# Nanobody mutations against the copper chaperone PCu(A)C

The target was the copper chaperone PCu(A)C from unclassified Ignavibacteria.

Target sequence: MFYFLSILFFFFQTNGKISVENQWIRNAGKGMNTAFFAEVKNNSSKTDTLYKVASPLARLVQVHETFEENGMMGMREAGKLEIKHDETLQLKPRSFHVMLIGLKKDLKEGQIGEVTLFFKHAGAIKVKAKVKNMIR

Starting nanobody, numbered sequentially along the chain: QVQLVESGGGMVQPGGSLRLSCAASGFLFRFFGMSWVRRAPGKGPEWVSDIYGSGNITWYADSVKGRFTISRDNAKNTLYLQMNSLKPEDTALYYCARQGFPDLGEPNHWGQGTQVTVSS

The predicted pose of the binder on its target:
Amino acid sequence: MFYFLSILFFFFQTNGKISVENQWIRNAGKGMNTAFFAEVKNNSSKTDTLYKVASPLARLVQVHETFEENGMMGMREAGKLEIKHDETLQLKPRSFHVMLIGLKKDLKEGQIGEVTLFFKHAGAIKVKAKVKNMIR
Amino acid sequence: QVQLVESGGGMVQPGGSLRLSCAASGFLFRFFGMSWVRRAPGKGPEWVSDIYGSGNITWYADSVKGRFTISRDNAKNTLYLQMNSLKPEDTALYYCARQGFPDLGEPNHWGQGTQVTVSS
């Protein structure tokens, strides 16, 4: 267990099987929707499943997918996402991400937000993410 | 070219019912979640209800649970809000909203709204 090792690991959330890195949240105002992004690595020898997400920041928290089909863009709930052994799931713009629907307060650049990711085998992983201004 | 046109508003006495409609065009309706949001006089926007693109999951604000029902007809590109047991507090301009792309910084899209007035 390495959660006391350094400031660099302050935002590195792991339980030895799943690591979450480079996580951040787009800034947005109260009542708006925004998104959480991250890289999720399965360091275990077997497939795991991201099946639920939660956060106190928003009214509703879901894994979503931005997709394009025949040149037309859409946004849909993604359900459960499997992560094979040694695979990294990319939660990023224009792809899978954690949607924060109906923010309960303003999220300003530099603030820290909390998101919990729930895995079938690794259990719950609570992560802290810096709020960033997406204009840059 | 996203267009959302609300209709079905009007004046009604307390305890009455109204059904709001939102005609959608310029996008694949089934690809997006939809919402109803209302703005009472002198107040900021208040979320009312959400529905998935498929229509299979819905959510409601506590103030309207049990009285309002959101639904959609994906074949007709239409979103609905059935409002029963209306109260004076439900008086507002009601907007239909399409889910934007918050991962890309694109806000939700709104219609112009339809007025609901509940008074005796």
């Amino acid at each position: 267990m390495f959660y006391f090792l350094s400031i660099l690991f302050f935002f590195f959330q792991t339980n030895g099987k799943i690591s979450v890195e480079n996580q951040w949240i787009r800034n947005a105002g109260k009542g708006m929707n925004t998104a959480f992004f991250a890289e999720v690595k399965n360091n275990s020898s077997k497939t795991d499943t991201l099946y639920k997400v939660a956060s106190p920041l928003a009214r509703l928290v879901q894994v979503h997918e931005t997709f394009e089909e025949n040149g037309m863009m859409g946004m849909r709930e993604a359900g459960k996402l499997e992560i094979k052994h040694d695979e990294t799931l990319q939660l990023k713009p224009r792809s899978f991400h954690v949607m924060l629907i109906g923010l309960k307060k303003d999220l300003k650049e530099g603030q820290i937000g909390e998101v919990t990711l729930f895995f079938k085998h690794a259990g719950a992983i609570k992560v802290k993410a810096k709020v960033k201004n997406m204009i840059r | 070219q996203v267009q959302l046109v609300e209709s079905g508003g009007g004046m009604v006495q307390p305890g009455g019912s109204l059904r709001l409609s939102c005609a959608a065009s310029g996008f694949l309706f089934r690809f997006f979640g939809m919402s109803w949001v209302r703005r009472a006089p002198g107040k900021g926007p208040e979320w009312v209800s959400d529905i998935y693109g498929s229509g299979n999951i819905t959510w409601y604000a506590d103030s309207v649970k049990g009285r309002f029902t959101i639904s959609r007809d994906n074949a007709k590109n239409t979103l609905y809000l059935q409002m029963n047991s209306l109260k004076p507090e439900d008086t507002a301009l009601y907007y239909c909203a399409r889910q934007g792309f918050p991962d890309l910084g694109e806000p939700n899209h709104w219609g112009q709204g339809t007025q609901v007035t509940v008074s005796s």

None of these binders was made or tested, so all structures and binding effects are predictions.

## CDR2 and the target's strands

The first mutant, W59L, ranked higher than the starting design. Both tryptophan and leucine rested against target L60, a natural hydrophobic pairing. With the partner unchanged, the contacts did not explain the gain. The mutation was carried forward.

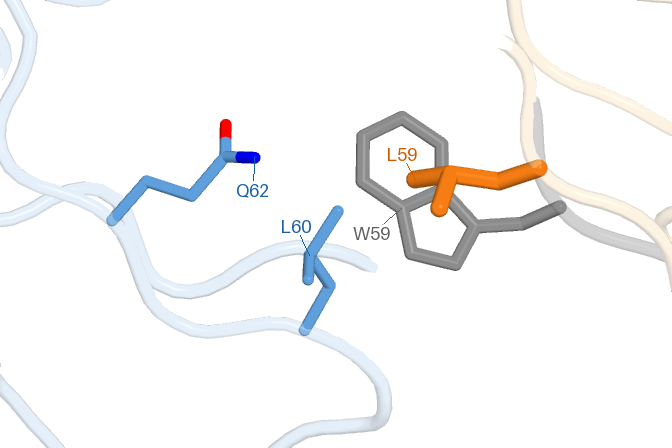
W59L near target L60 and Q62, with the old side chain in gray, the new one in orange and target residues in blue. Only one of the repeated predictions is pictured each time, with dashes for its possible hydrogen bonds; the text counts only contacts that most of the models share.

Adding Y52A/G53T had a positive predicted effect. Binder Y52 had hydrogen-bonded to target Q62 and leaned on E77, whereas alanine only grazed E77. Next door, G53 had lacked a steady partner, and threonine now lay against target R76. Either that new contact or the removal of a bulky ring could have helped, and both mutations joined W59L in the best design so far.

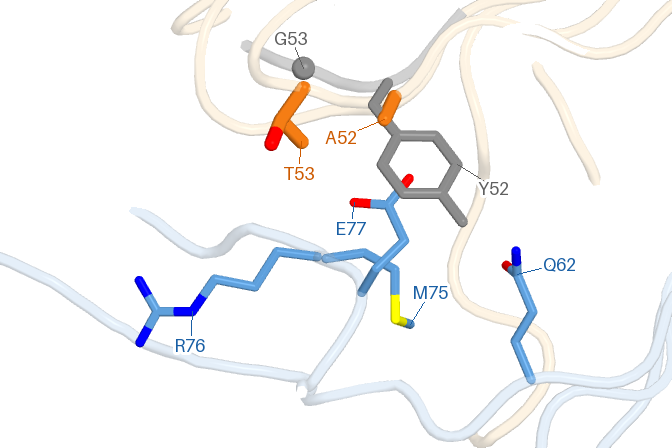
Y52A/G53T with target Q62, M75, R76 and E77.

With T53Y, the modelled interaction got weaker. Tyrosine met target R76 just as threonine had, so the larger side chain found no additional partner. A compact residue may fit this spot better, and T53 stayed.

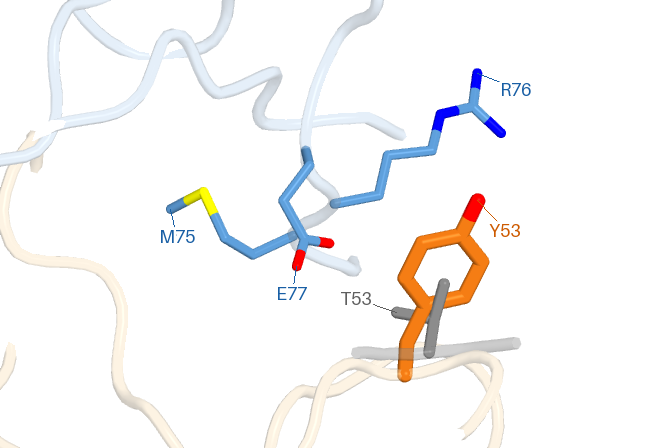
T53Y beside target M75, R76 and E77.

## CDR3, CDR1 and the base of CDR2

L104I, in CDR3, ranked lower than the best design so far. Isoleucine kept leucine's contact with target R94, but the surroundings changed: binder P102 picked up target M75 as binder Q99 lost it, and binder F31 let go of target M72. Branching closer to the backbone may have nudged the loop, even though size and hydrophobicity were similar.

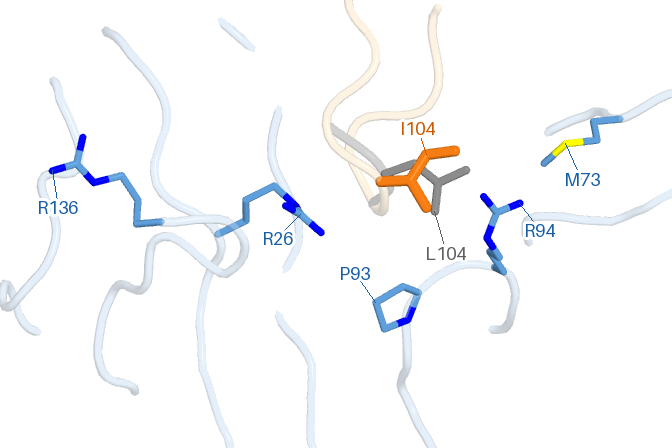
L104I among target R26, M73, P93 and R94.

F32E/L104W was much less likely to bind, by the model. In CDR1, F32 had sat against target G74, while glutamate contacted M75 and hydrogen-bonded to its backbone. Tryptophan at 104 left target R94 for R26, F37 and M134.

The whole pose shifted. Binder L28 reached target F67 and E69, and binder R30 formed a salt bridge with E69, but binder F31 lost target M72, G74 and its backbone hydrogen bond to M75. The new contacts apparently did not make up for the old ones, though the blame could not be divided between the mutations.

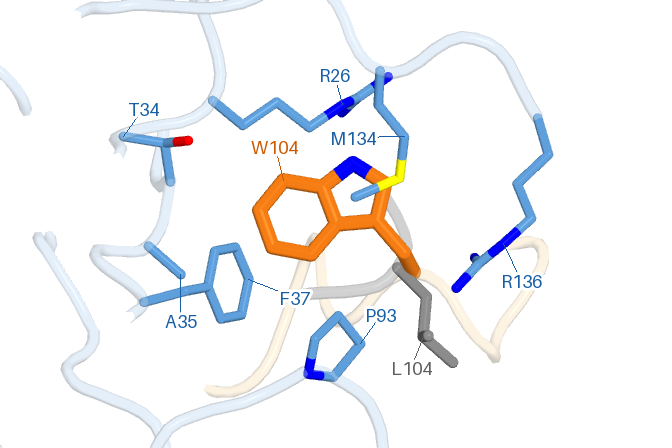
L104W, from F32E/L104W, with target R26, F37, P93 and M134.

The predicted effect of F31V/G100F was strongly negative. Binder F31 had touched target F67, E69, M72 and G74 while pairing backbone to backbone with M75, and G100 in CDR3 had only brushed M75. The mutant could not be placed reliably, leaving no new contacts to read. Valine may have been too small to cover the ring's patch, or phenylalanine too large for a glycine site.

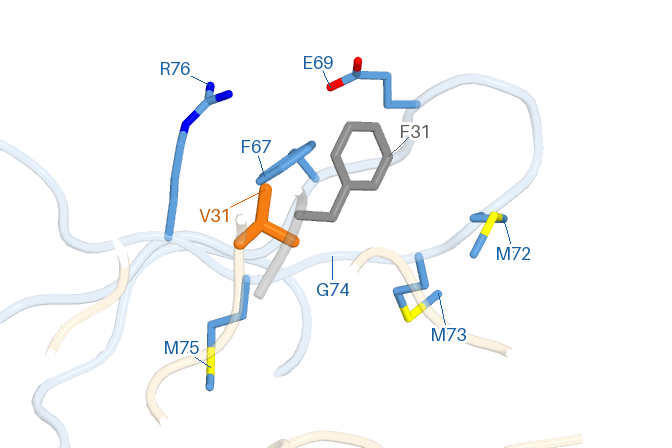
F31V, from F31V/G100F, with target F67, E69, M72, G74 and M75.

D50A/P102I ranked far lower. Alanine removed the salt bridge from CDR2 to target R59 and made only glancing contact with target I101. In CDR3, P102 had nestled against target N33, T34 and M99, whereas isoleucine met M73 and formed a backbone hydrogen bond with R94 in a displaced pose. Binder D103 gained a salt bridge to target R94, but binder T53 lost R76, among other changes. Losing either the charge pair or proline's rigidity could have unsettled the fit.

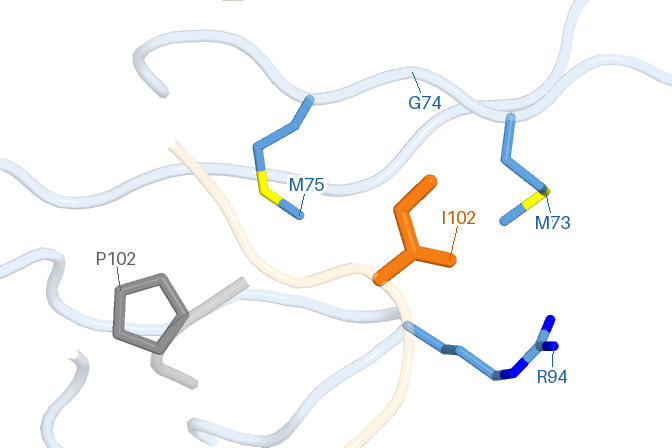
P102I, from D50A/P102I, near target M73, G74, M75 and R94, with the old binder laid onto the new pose.

## CDR2 near target L60, and the middle of CDR3

L59W restored the original tryptophan, and the modelled interaction got stronger. Leucine had touched only target L60, while tryptophan now reached both L60 and Q62. The background had changed since the first mutant: binder Y52, which once engaged Q62, was now alanine. That plausibly left room for the broad indole ring, a reason to revisit a position after its neighbors change. The best design so far now carried only Y52A/G53T.

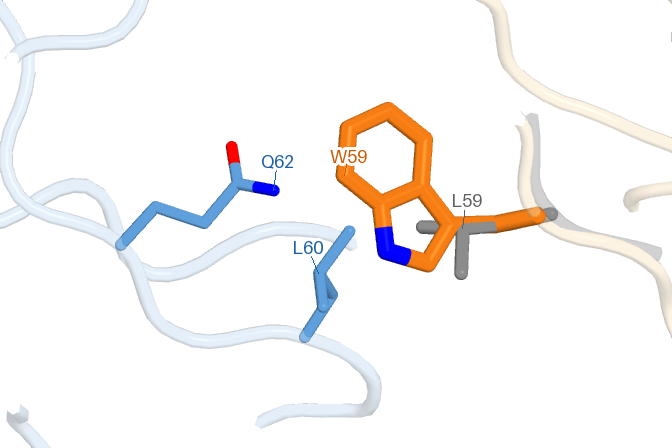
L59W alongside target L60 and Q62.

On that background, F101R made binding much less likely, by the model. The CDR3 phenylalanine had lain across target T66, M73, G74 and M75, and no dependable pose emerged with arginine. This uncharged, methionine-rich patch probably suited a flat, nonpolar ring better than a flexible side chain whose charge is costly to bury.

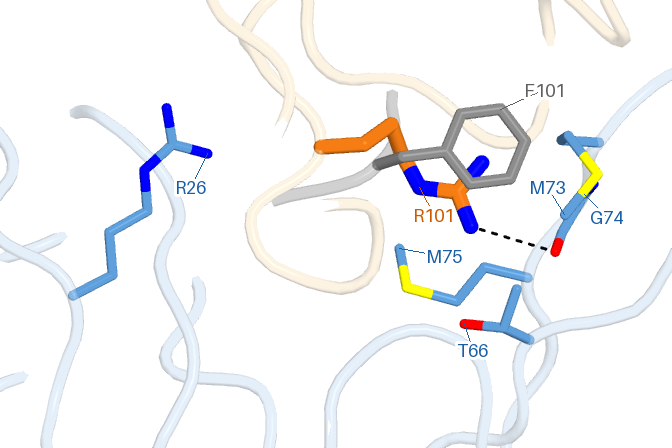
F101R with target R26, T66, M73, G74 and M75.

D50E had a negative predicted effect. Aspartate had formed a salt bridge with target R59, but glutamate rested on L60 instead. The charge was the same, so the extra methylene probably carried the carboxylate out of position. Salt bridges depend on reach as well as charge.

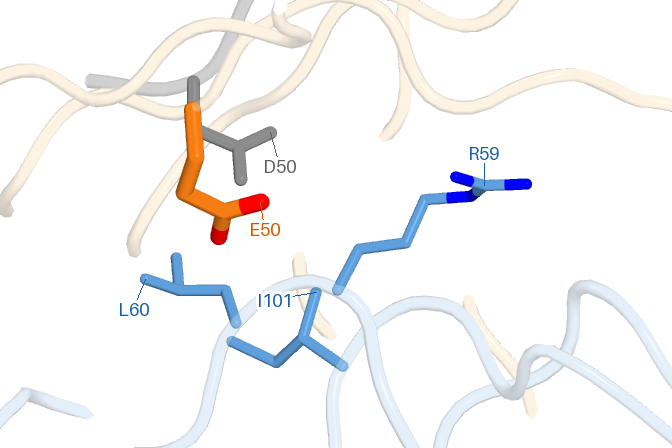
D50E near target R59, L60 and I101.

A52Y/F101R ranked far below the best design so far. Binder A52 had scarcely reached target E77, F101 had covered target T66 and M73 through M75, and the mutant's placement was too uncertain to assign contacts. F101R had already caused a large drop alone, so this said little about bringing back the tyrosine.

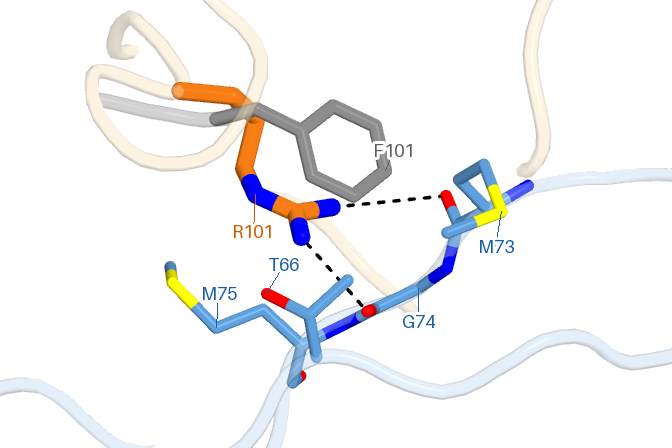
F101R, from A52Y/F101R, with target T66, M73, G74 and M75.

## Along CDR3 and across to CDR1

P102H weakened the modelled interaction greatly. Proline had fitted against target N33, T34 and M99, with its backbone hydrogen-bonded to R26. Histidine yielded no trustworthy arrangement. It is larger and more polar, and it lacks the ring closure that restricts proline's backbone, so both local fit and loop shape may have suffered.

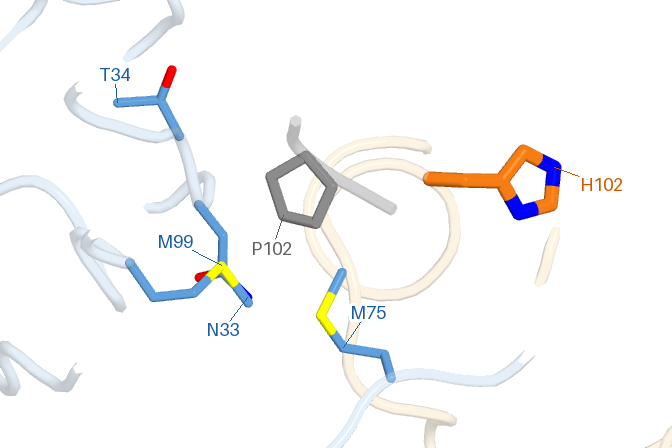
P102H laid onto the earlier design's pose, with target N33, T34, M75 and M99.

For F101Y/L104P, the predicted effect was sharply negative. Binder F101 had occupied the patch around target M73 and L104 had leaned on target R94, but the mutant had no reliable pose for comparison. Tyrosine added a hydroxyl that might have lacked a partner, while proline shortened the side chain and constrained the backbone. Neither mutation was tried alone.

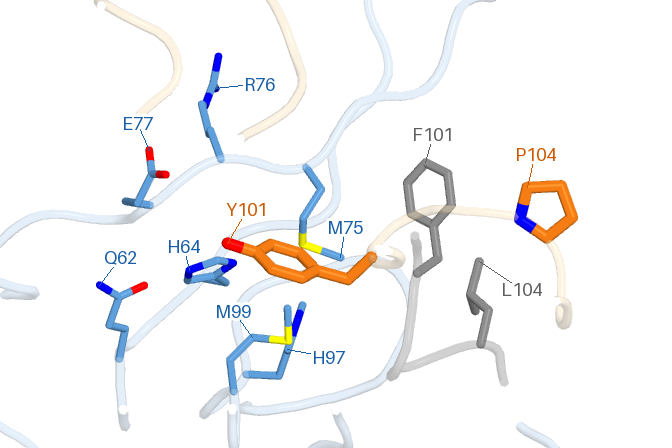
F101Y/L104P laid onto the earlier design's pose, with target Q62, H64, M75, H97 and M99.

L104Q also ranked far lower. Leucine had lain against target R94, and the glutamine version could not be positioned with confidence. Although arginine ends in a charge, its hydrocarbon stem offers a surface for nonpolar packing. That might explain why a polar amide fared worse here than isoleucine had.

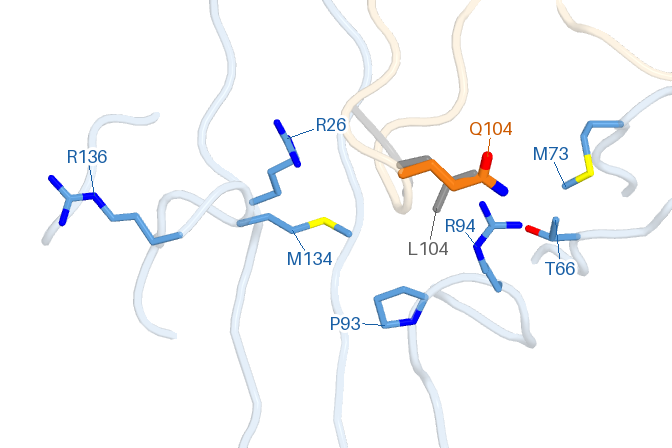
L104Q among target R26, T66, M73, P93 and R94.

By the model, F101T/G105Q was far less likely to bind. Binder F101 had spanned target T66 and M73 through M75, whereas G105 had just skimmed target R26. No convincing pose was found for the pair. Threonine probably could not cover the ring's surface, but replacing the flexible glycine might also have strained CDR3.

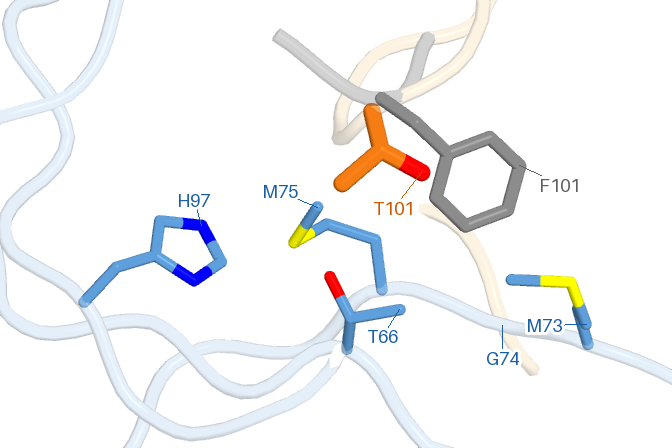
F101T, from F101T/G105Q, laid onto the earlier design's pose with target T66, M73, G74, M75 and H97.

With F32A in CDR1, the modelled interaction got much weaker. Phenylalanine had rested on target G74, and alanine hardly reached M75. Binder F31 also lost target E69 and M72, and binder T53 lost R76. A new salt bridge from binder R30 to target E69 and new packing of binder D103 and L104 against target T66 did not compensate. Glycine leaves the backbone exposed for a ring to lie on, and that contact may have helped seat the neighboring residues.

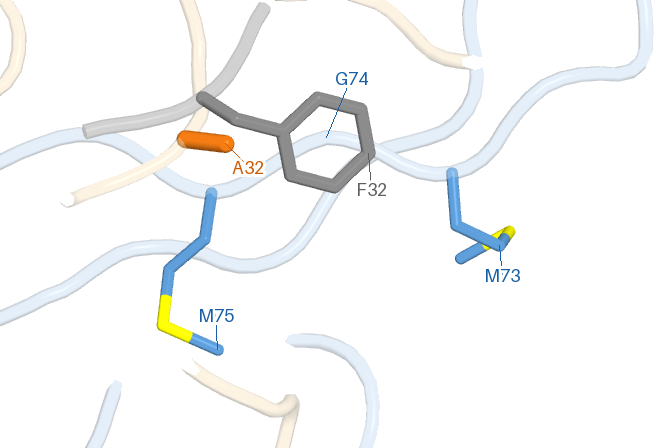
F32A beside target M73, G74 and M75.

## The whole interface

The best design overall was the one obtained with L59W, which differed from the start only by Y52A/G53T. It ranked far higher than the starting nanobody, and its interface was predicted with moderate confidence.

Final sequence: QVQLVESGGGMVQPGGSLRLSCAASGFLFRFFGMSWVRRAPGKGPEWVSDIATSGNITWYADSVKGRFTISRDNAKNTLYLQMNSLKPEDTALYYCARQGFPDLGEPNHWGQGTQVTVSS

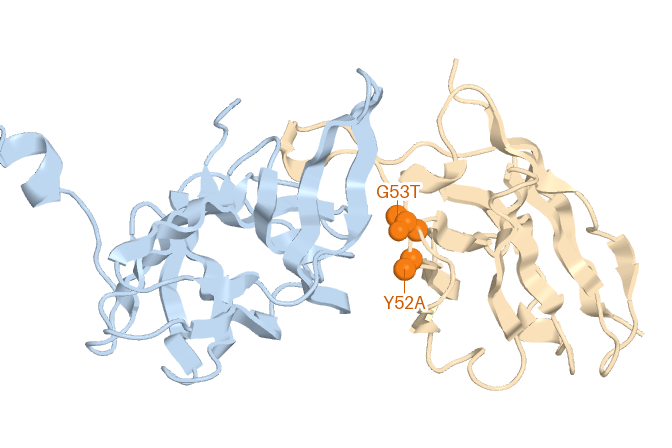
The final complex, with the target in pale blue, the binder in pale orange and the side chains changed by Y52A/G53T as orange spheres.

The predictions favored aromatic rings along the target's M72 to M75 stretch, supplied by binder F31, F32 and F101. Single mutations supported this at 32 and 101, while F31 was changed only in a pair. In CDR3 they also favored proline at 102, against target N33, T34 and M99, and leucine at 104, against target R94. Binder D103 hydrogen-bonded to target R26, T66 and R94, but was never varied.

In CDR2, the preferred combination was aspartate at 50 for the salt bridge to target R59, alanine at 52 together with threonine at 53 beside target R76, and, with that pair present, tryptophan at 59 over target L60 and Q62. The predictions argued against trimming the ring at binder position 32, lengthening the acid at 50, putting tyrosine at 53, placing a positive charge at 101, or replacing P102 or L104, where even isoleucine for leucine ranked lower.